# Lecture notes: a helix-turn-helix regulator and an antibody Fv

Target, a helix-turn-helix transcriptional regulator from Pseudomonadota: MELLIFAHNFKQARLNAGLTQTDITKRIGISQAYVSDVERAVVDPSLTHMALLARIVGKPLHELLKPSPTLKSSPTK

Starting binder, an antibody Fv with a heavy chain (HC) and a light chain (LC), each numbered sequentially from its first residue: VH: QVQLVQSGSELKKPGASVKVSCKASEYSSFFPAINWVKQAPGQGFEWMGWIFIDLGKTTYAQGFTGRFVFSLDTSVSTAYLQISSLKAEDTATYYCANQFQQRLAYWGQGTTVTVSS VL: DVVMTQTPPSLPVNPGEPASISCRSSQSLLRALGLNFLHWYLQKPGQSPQLLIYKASNRASGVPDRFSGSGSGTDFTLKISWVEAEDVGVYFCSQGVGEPFTFGGGTKLEIK

A model of the two together, with the target as the first chain:
């Protein structure tokens, strides 16, 4: 399911970008708790939120919706 | 290719204002924020802060919270740096730079502001 | 603020010789996934800076493989395995772990 894939891929992209959950909060004004809930797949983020989150971590949204690199995805550099 | 094109260099007197523009490539989907960086003559770099392109939210480094204003025209992907009440110490080259994953991946060509009496 | 200390400030080399530049940070740049948020830039004479190395060891697009980065935590090194005339300029390290983002003082690489 894309939302479980998004939760995993977003967390990995955030960590790869060197961002804390609080950094996300400072940039787009959503609560740190919401970011945590998204990464734990506890909430279903809106398309608007997924797009903003993808931009913050520097990935096209479609890449965050693909199976992870540890589960076979396209390389990015 | 991300391209950042800045406005031309300026010669100003103390007390004047300057507005530097930085046009970002509209092709970049990875372009979340524009950073501003100061390089005084013969010196290194000083991060001034950033503006998030989609939301217009700004952060200023401590030394840049007064006379410095970042703004954005989202319709043409252009960021602006306005410096008011110019002082001699503002003489520098000002760069805009794309922030990508906590690094400055692409830099504009720089705009030199010279403040002299 | 994270203080970045860069040595040497000037590095004269002959063409074809190796070069090495050190960067030290006042705080660890190591984050999750074993990643170090230390970046290297080159400002060639009369040009704007260009990214050379990101996350300590990854070459940016178009950067020759004679450039390499290494290190972890607080100590980092940029190496040029052989220097060419086009490598002349000022090299800067920077940290990407916290605002304000800060830079080393620079190393001016010169051909002897």
């Amino acid at each position: 399911m894309e939302l479980l894939i998004f939760a995993h891929n977003f967390k990995q992209a955030r960590l790869n970008a060197g961002l804390t959950q609080t950094d996300i909060t400072k940039r787009i004004g959503i609560s740190q708790a919401y970011v945590s809930d998204v990464e734990r797949a506890v909430v279903d983020p809106s398309l608007t939120h997924m797009a903003l989150l993808a931009r913050i971590v520097g990935k096209p949204l479609h890449e965050l919706l693909k199976p992870s690199p540890t589960l076979k995805s396209s390389p990015t550099k | 290719q991300v391209q950042l094109v800045q406005s031309g260099s300026e010669l100003k007197k103390p007390g004047a204002s300057v507005k530097v523009s930085c046009k970002a490539s509209e092709y970049s989907s990875f372009f979340p924020a524009i950073n501003w960086v100061k390089q005084a003559p013969g010196q290194g770099f000083e991060w001034m802060g950033w503006i998030f392109i989609d939301l217009g939210k700004t952060t200023y480094a401590q030394g840049f919270t007064g006379r410095f204003v970042f703004s954005l025209d989202t319709s043409v992907s252009t960021a602006y740096l306005q410096i008011s009440s110019l002082k001699a110490e503002d003489t520098a080259t000002y760069y805009c730079a794309n922030q990508f994953q906590q690094r400055l991946a692409y830099w504009g060509q720089g705009t030199t502001v010279t403040v002299s009496s | 603020d994270v203080v970045m200390t860069q040595t040497p400030p000037s590095l004269p080399v002959n063409p074809g010789e190796p070069a090495s530049i050190s960067c030290r940070s006042s705080q660890s740049l190591l984050r999750a996934l074993g990643l170090n948020f230390l970046h290297w830039y080159l400002q060639k004479p009369g040009q704007s800076p260009q990214l050379l190395i990101y996350k300590a060891s990854n070459r940016a697009s178009g950067v020759p493989d004679r450039f390499s980065g290494s290190g972890s935590g607080t100590d980092f090194t940029l190496k040029i395995s052989w220097v060419e005339a086009e490598d002349v300029g000022v090299y800067f390290c920077s940290q990407g772990v916290g605002e304000p983002f800060t830079f080393g003082g620079g190393t001016k690489l010169e051909i002897k």

Every structure and every change in binding described here is predicted, not measured.

## CDR-H3 and the light-chain loops beside it

Trial 1 starts from the starting binder, which serves as the first template. It combines three mutations: Q to W at position 102 of HC, F to V at position 37 of LC, and N to Q at position 58 of LC. In the template, HC Q102 (CDR-H3) lies against target G18 and L19 and hydrogen-bonds to target R27. LC F37 (CDR-L1) covers target N16, A17 and G18, while LC N58 (CDR-L2) has no lasting contact. Given these three mutations, the model expects binding that is greatly diminished, so the template stays. It gives no reliable placement for the new side chains. Tryptophan lacks glutamine's amide and valine lacks phenylalanine's ring, so either loss could contribute, but the trial cannot separate them.

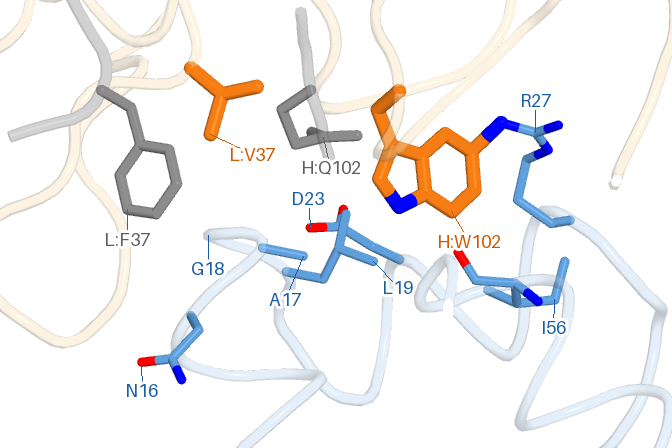
Close-up of HC Q102W and LC F37V with target residues including A17, G18, L19 and R27; the old side chains are gray, the new ones orange and the target's residues blue. In every panel, a dashed line is a polar contact in that particular model; the discussion ignores those that don't recur across predictions.

Trial 2 pairs Q to N at position 101 of HC with L to N at position 33 of LC. HC Q101 (CDR-H3) sits against target A17, and LC L33 (CDR-L1) against target L15 and N16. Predicted affinity of the binder for the target following this pair, with the template as reference, decreases by a large margin. The template is kept. The modelled interface is too uncertain to read new contacts from. One plausible factor is that asparagine at LC position 33 sets a polar group where leucine had met the hydrophobic L15, though the HC mutation may matter as much.

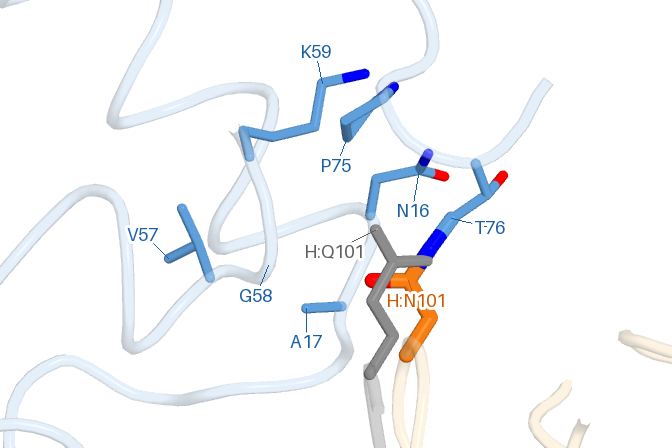
Close-up of HC Q101N with target residues including N16, A17, V57 and G58.

Trial 3 makes one mutation, N to T at position 58 of LC, in CDR-L2. The asparagine has no steady contact with the target. In shorthand, LC N58T against the template: predicted equivalent. The template does not change. Threonine makes no steady contact either, which suggests that this position lies outside the working interface.

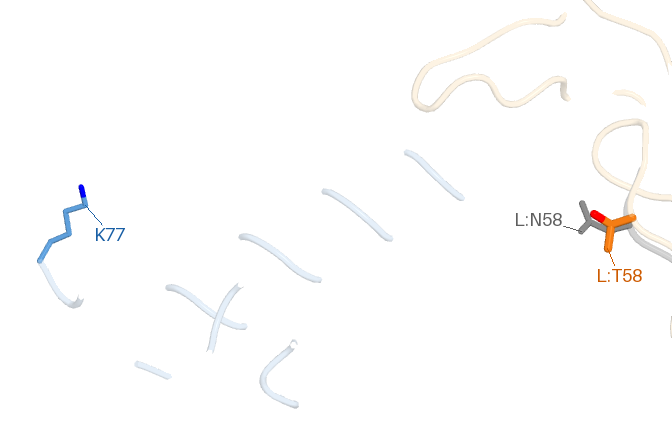
Close-up of LC N58T with target residue K77.

## CDR-H2 across the target's helices

Trial 4 brings together D to N at position 54 of HC, K to L at position 57 of HC, and R to K at position 59 of LC. HC D54 (CDR-H2) rests on target L52 and R55 and forms a salt bridge with R55. HC K57, in the same loop, uses its side chain to hydrogen-bond to the backbone of target K26. LC R59 (CDR-L2) has no steady contact. If these mutations are introduced into the binder, binding to the target is predicted to weaken, and the template stands. No dependable arrangement of the new residues emerges. Asparagine has no charge to offer R55, and leucine cannot hydrogen-bond through its side chain; both are likely costs, but their shares are unknown.

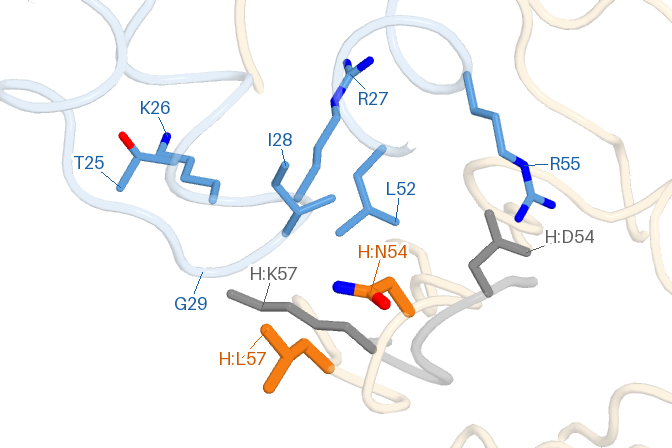
Close-up of HC D54N and K57L with target residues including K26, I28, L52 and R55.

Trial 5 joins F to N at position 52 of HC with F to Y at position 37 of LC. HC F52 (CDR-H2) fills a hydrophobic patch made by target I28, L52 and I56. LC F37 still covers target N16, A17 and G18. Predicted affinity for the target after the two mutations: much reduced. The template remains in place, and the model does not settle on a pose for the variant. Asparagine is a poor match for a hydrophobic patch, which may explain much of the loss. Tyrosine adds only a hydroxyl to phenylalanine, but its effect is not isolated.

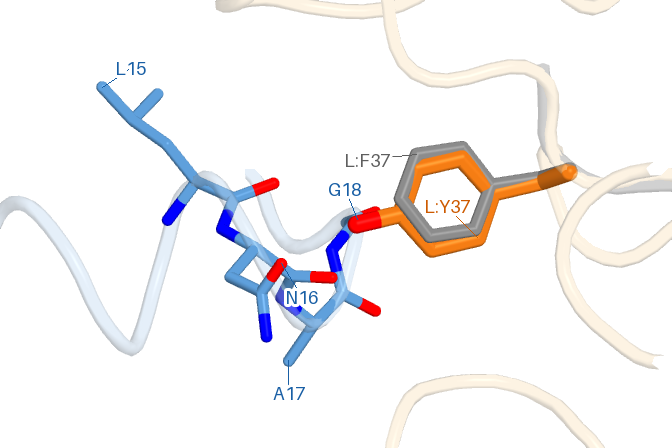
Close-up of LC F37Y, laid onto the earlier design's pose, with target residues L15, N16, A17 and G18.

## CDR-H3 facing R27

Trial 6 changes Q to E at position 99 of HC, in CDR-H3. The glutamine makes only slight contact with target R27. Given this mutation, the model expects binding that is essentially unaltered, and the template is retained. The glutamate does form a salt bridge with R27. Around it, HC Q102 moves against target D23 but gives up its hydrogen bond to R27. LC R31 gains contact with target T20 and a hydrogen bond to the backbone of G18, while LC A32 and LC L35 lose their contacts with L15 and N16. The gains and losses may simply offset each other.

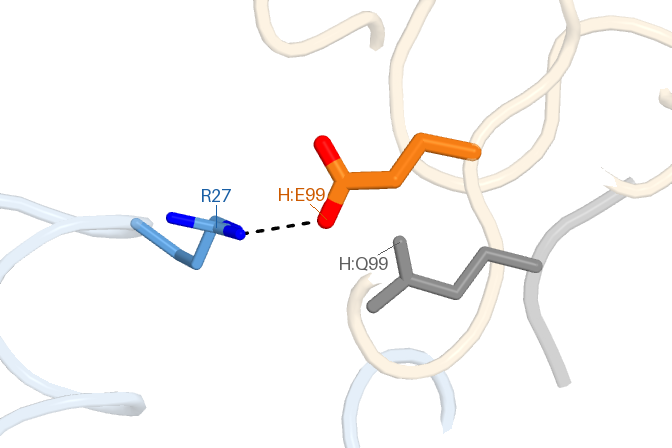
Close-up of HC Q99E with target residue R27.

## CDR-H1 and CDR-L1

Trial 7 combines F to W at position 30 of HC with Y to E at position 54 of LC. HC F30 (CDR-H1) leans on target K59 and P60. LC Y54, a framework residue, has no steady target contact. Predicted affinity of the binder following these mutations, with the template as reference, decreases, and the template carries on. The new side chains cannot be placed with confidence. The known contacts do not explain the result: tryptophan is still aromatic, and LC Y54 was not visibly at work.

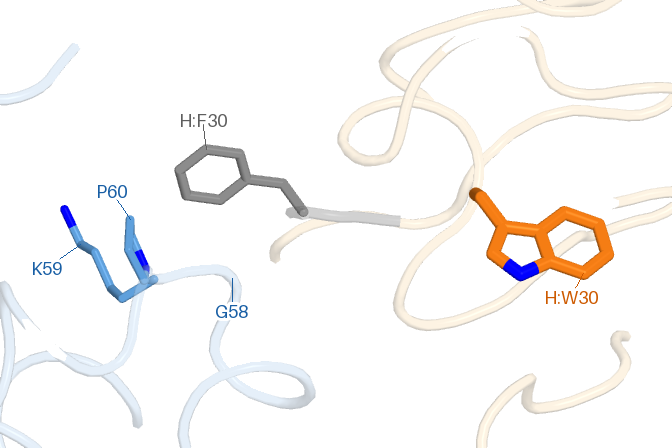
Close-up of HC F30W, laid onto the earlier design's pose, with target residues G58, K59 and P60.

Trial 8 tests L to Y at position 35 of LC, in CDR-L1, where the leucine lies against target N16. LC L35Y against the template, in shorthand: predicted worse. The template is unchanged. The model offers no trustworthy view of the tyrosine's contacts. As this is a single mutation, the loss belongs to it, and the larger side chain may be hard to accommodate here.

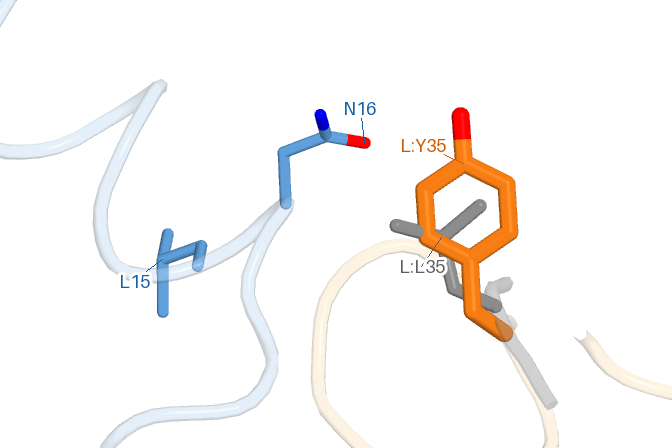
Close-up of LC L35Y with target residues L15 and N16.

## Two loops near R27 and R55

Trial 9 replaces F with Y at position 101 of LC, in CDR-L3. The phenylalanine only grazes target R27. If this mutation is introduced into the binder, binding to the target is predicted to stay about the same, and the template holds. The tyrosine gains a hydrogen bond to R27, yet one extra polar contact is perhaps too little to shift the prediction.

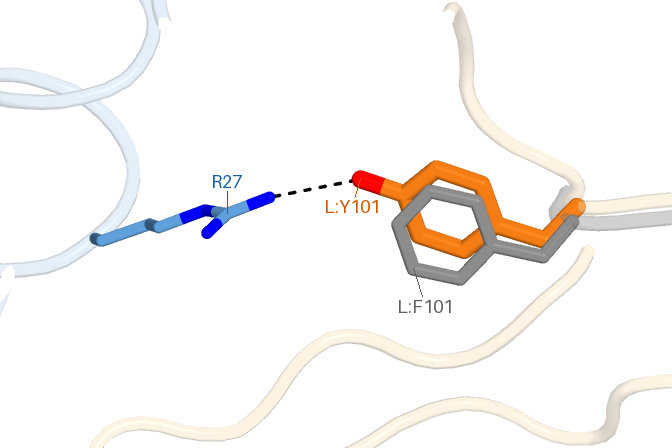
Close-up of LC F101Y with target residue R27.

Trial 10 makes two neighboring mutations in CDR-H1: S to L at position 29 and F to M at position 30 of HC. S29 has slight contact with target R55, and F30 still leans on target K59 and P60. Predicted affinity for the target after the pair: improved. This variant becomes the new template. Both new residues hydrogen-bond to R55 through their own backbones. Elsewhere, HC W50 now meets target K26, HC F52 reaches R27, and HC Q99 hydrogen-bonds to R27. Because the new bonds at R55 come from the backbone, the benefit may reflect a resettled loop more than side-chain chemistry. The two mutations are not separated.

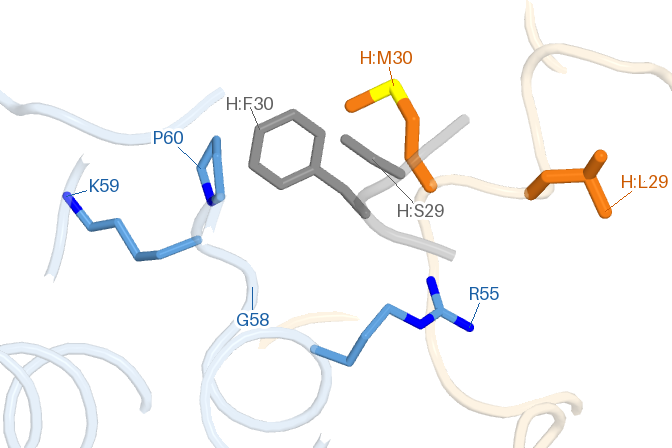
Close-up of HC S29L and F30M with target residues R55, G58, K59 and P60.

Trial 11 builds on that template with A to L at position 33 of HC, also in CDR-H1. The alanine has no steady target contact. Given this mutation, the model expects binding that is improved, and the variant becomes the template. The leucine now lies against target R27. LC E99 forms a salt bridge with R27 and is no longer close to the like-charged D23, although HC M30 loses its backbone bond to R55. A larger side chain that can reach R27, together with better-placed charge, plausibly accounts for the gain.

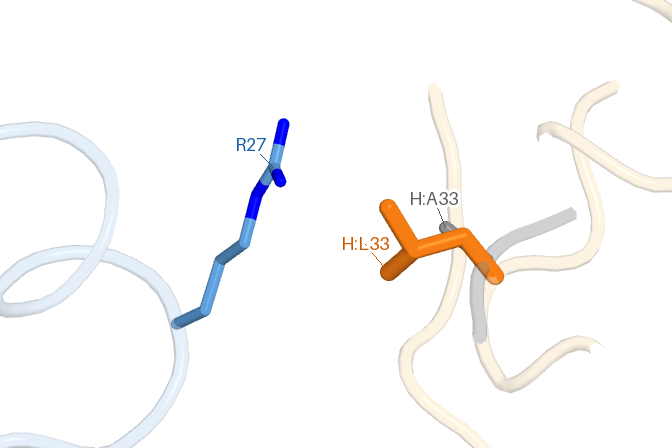
Close-up of HC A33L with target residue R27.

## CDR-H1 and CDR-H3 together

Trial 12 introduces three HC mutations: F to Y at position 31, Q to E at position 99, and Q to I at position 101. In the current template, F31 has slight contact with target R55 and Q99 slight contact with R27. Q101 rests on target A17 and hydrogen-bonds to the backbone of V57. Predicted affinity of the binder following the three mutations, with the template as reference, increases, and the variant becomes the new template. Y31 contacts R55 no more than before. E99 forms a salt bridge with R27, and I101 covers A17 and L19. HC L55 also gains contact with L52, and the side chain of HC K57 hydrogen-bonds to the backbone of K26, while HC Q102 exchanges G18 and R27 for D23. Opposite charge at R27 and a hydrophobic residue beside L19 both make sense, but no single mutation can claim the gain.

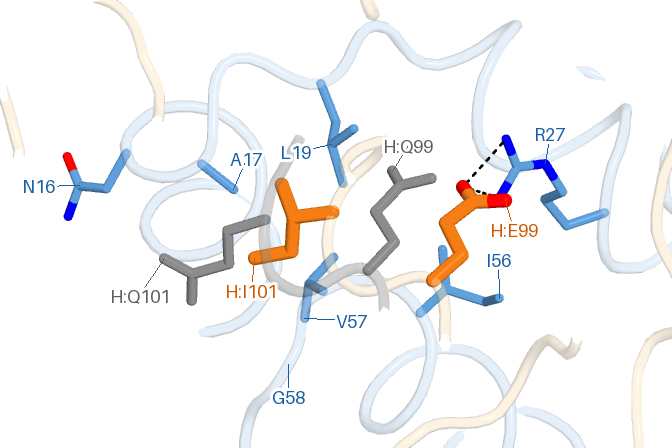
Close-up of HC Q99E and Q101I with target residues including A17, L19, R27 and V57.

## CDR-L1 against the 15–18 stretch

Trial 13 returns to position 35 of LC, now L to I. In this template the leucine has only slight contact with target L15, N16, A17 and G18. In shorthand, LC L35I against the template: predicted equivalent. The template is kept. The isoleucine settles against G18. The two residues are alike in size and hydrophobicity, which fits the lack of change.

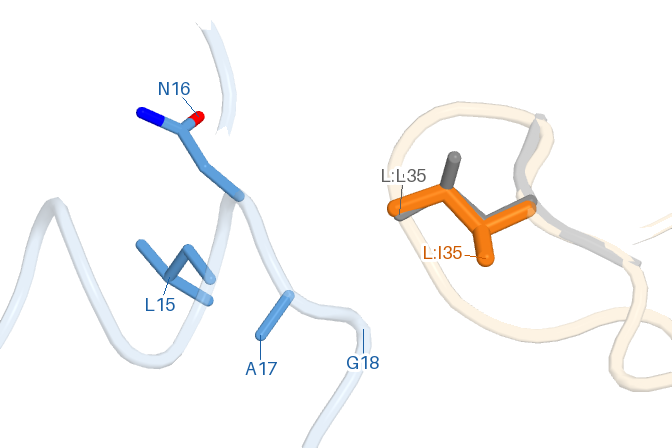
Close-up of LC L35I with target residues L15, N16, A17 and G18.

## The heavy-chain loops

Trial 14 groups three HC mutations: M to L at position 30, L to K at position 33, and K to W at position 57. M30 has slight contact with target R55, L33 lies against R27, and the side chain of K57 hydrogen-bonds to the backbone of K26. If these are introduced into the binder, binding to the target is predicted to weaken severely, and the template stays. The variant's contacts cannot be modelled reliably. A lysine at position 33 would bring positive charge towards R27, a likely source of repulsion, though the other two mutations may share the blame.

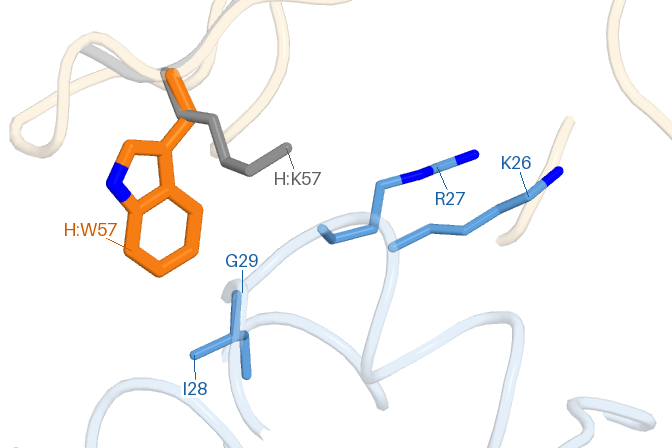
Close-up of HC K57W, laid onto the earlier design's pose, with target residues K26, R27, I28 and G29.

Trial 15 pairs L to P at position 55 with I to S at position 101, both in HC. L55 lies against target I28 and L52, and I101 against A17 and L19. Predicted affinity for the target after the pair: strongly reduced. The template is left as it was, and the model finds no convincing pose. Both mutations remove hydrophobic surface from hydrophobic contacts, which may be the common cause.

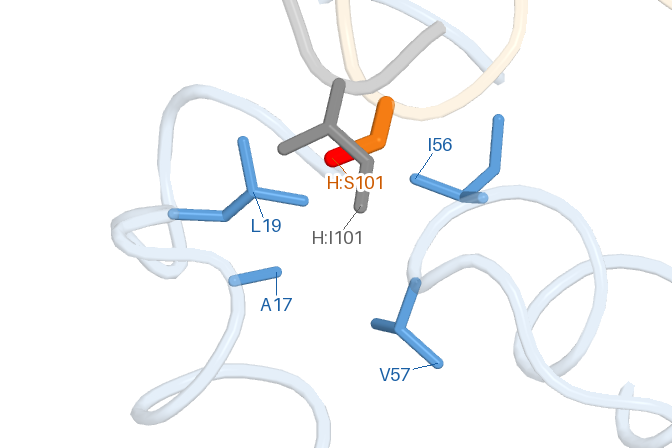
Close-up of HC I101S with target residues A17, L19, I56 and V57.

## The whole interface

The best design is the variant from trial 12. It carries six HC mutations (S29L, F30M, F31Y, A33L, Q99E and Q101I) and the original LC, and its predicted binding is far better than that of the starting binder.

Final design: VH: QVQLVQSGSELKKPGASVKVSCKASEYSLMYPLINWVKQAPGQGFEWMGWIFIDLGKTTYAQGFTGRFVFSLDTSVSTAYLQISSLKAEDTATYYCANEFIQRLAYWGQGTTVTVSS VL: DVVMTQTPPSLPVNPGEPASISCRSSQSLLRALGLNFLHWYLQKPGQSPQLLIYKASNRASGVPDRFSGSGSGTDFTLKISWVEAEDVGVYFCSQGVGEPFTFGGGTKLEIK

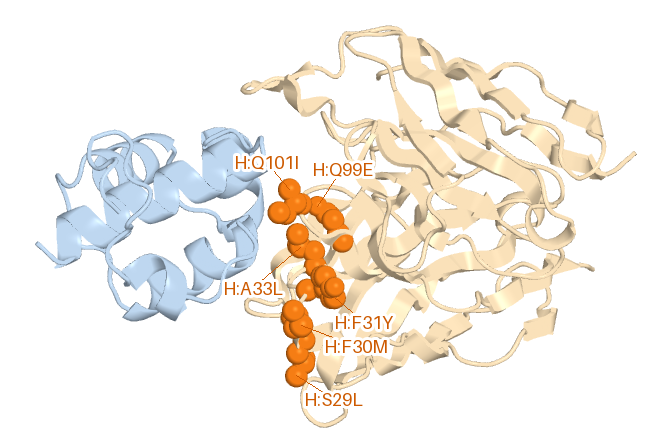
The whole final complex, with the target pale blue, the binder pale orange and the side chains that differ from the start shown as orange spheres.

## What this target wants from a binder

The predictions favor a binder that answers two arginines and covers the hydrophobic surface between and beside them. At target R27, they favor HC L33, the clearest single gain, with negative charge nearby from HC E99 and LC E99. HC Q99E changes little alone and appears in a gain only alongside other mutations, so its own worth is uncertain. Lysine at HC position 33 is best avoided, though it was tried only in a group.

At target R55, HC D54 supplies a matching negative charge, and the backbone of HC L29 adds a hydrogen bond. At I28, L52 and I56, the predictions favor hydrophobic side chains at HC positions 52 and 55. Near A17 and L19, isoleucine at HC position 101 looks better suited than asparagine or serine, although all three were tested in company. HC K57 is worth keeping for its bond to the backbone of K26, since both sets that replace it lose.

On LC, L33 and F37 are sensible to keep against L15 and G18, again on evidence from combined mutations. Position 35 accepts leucine or isoleucine but not the bulk of tyrosine. LC positions 58 and 101 tolerate the single mutations tried, so they offer little leverage. Above all, the predictions advise against placing polar residues on the hydrophobic patches or giving up charges that face the arginines.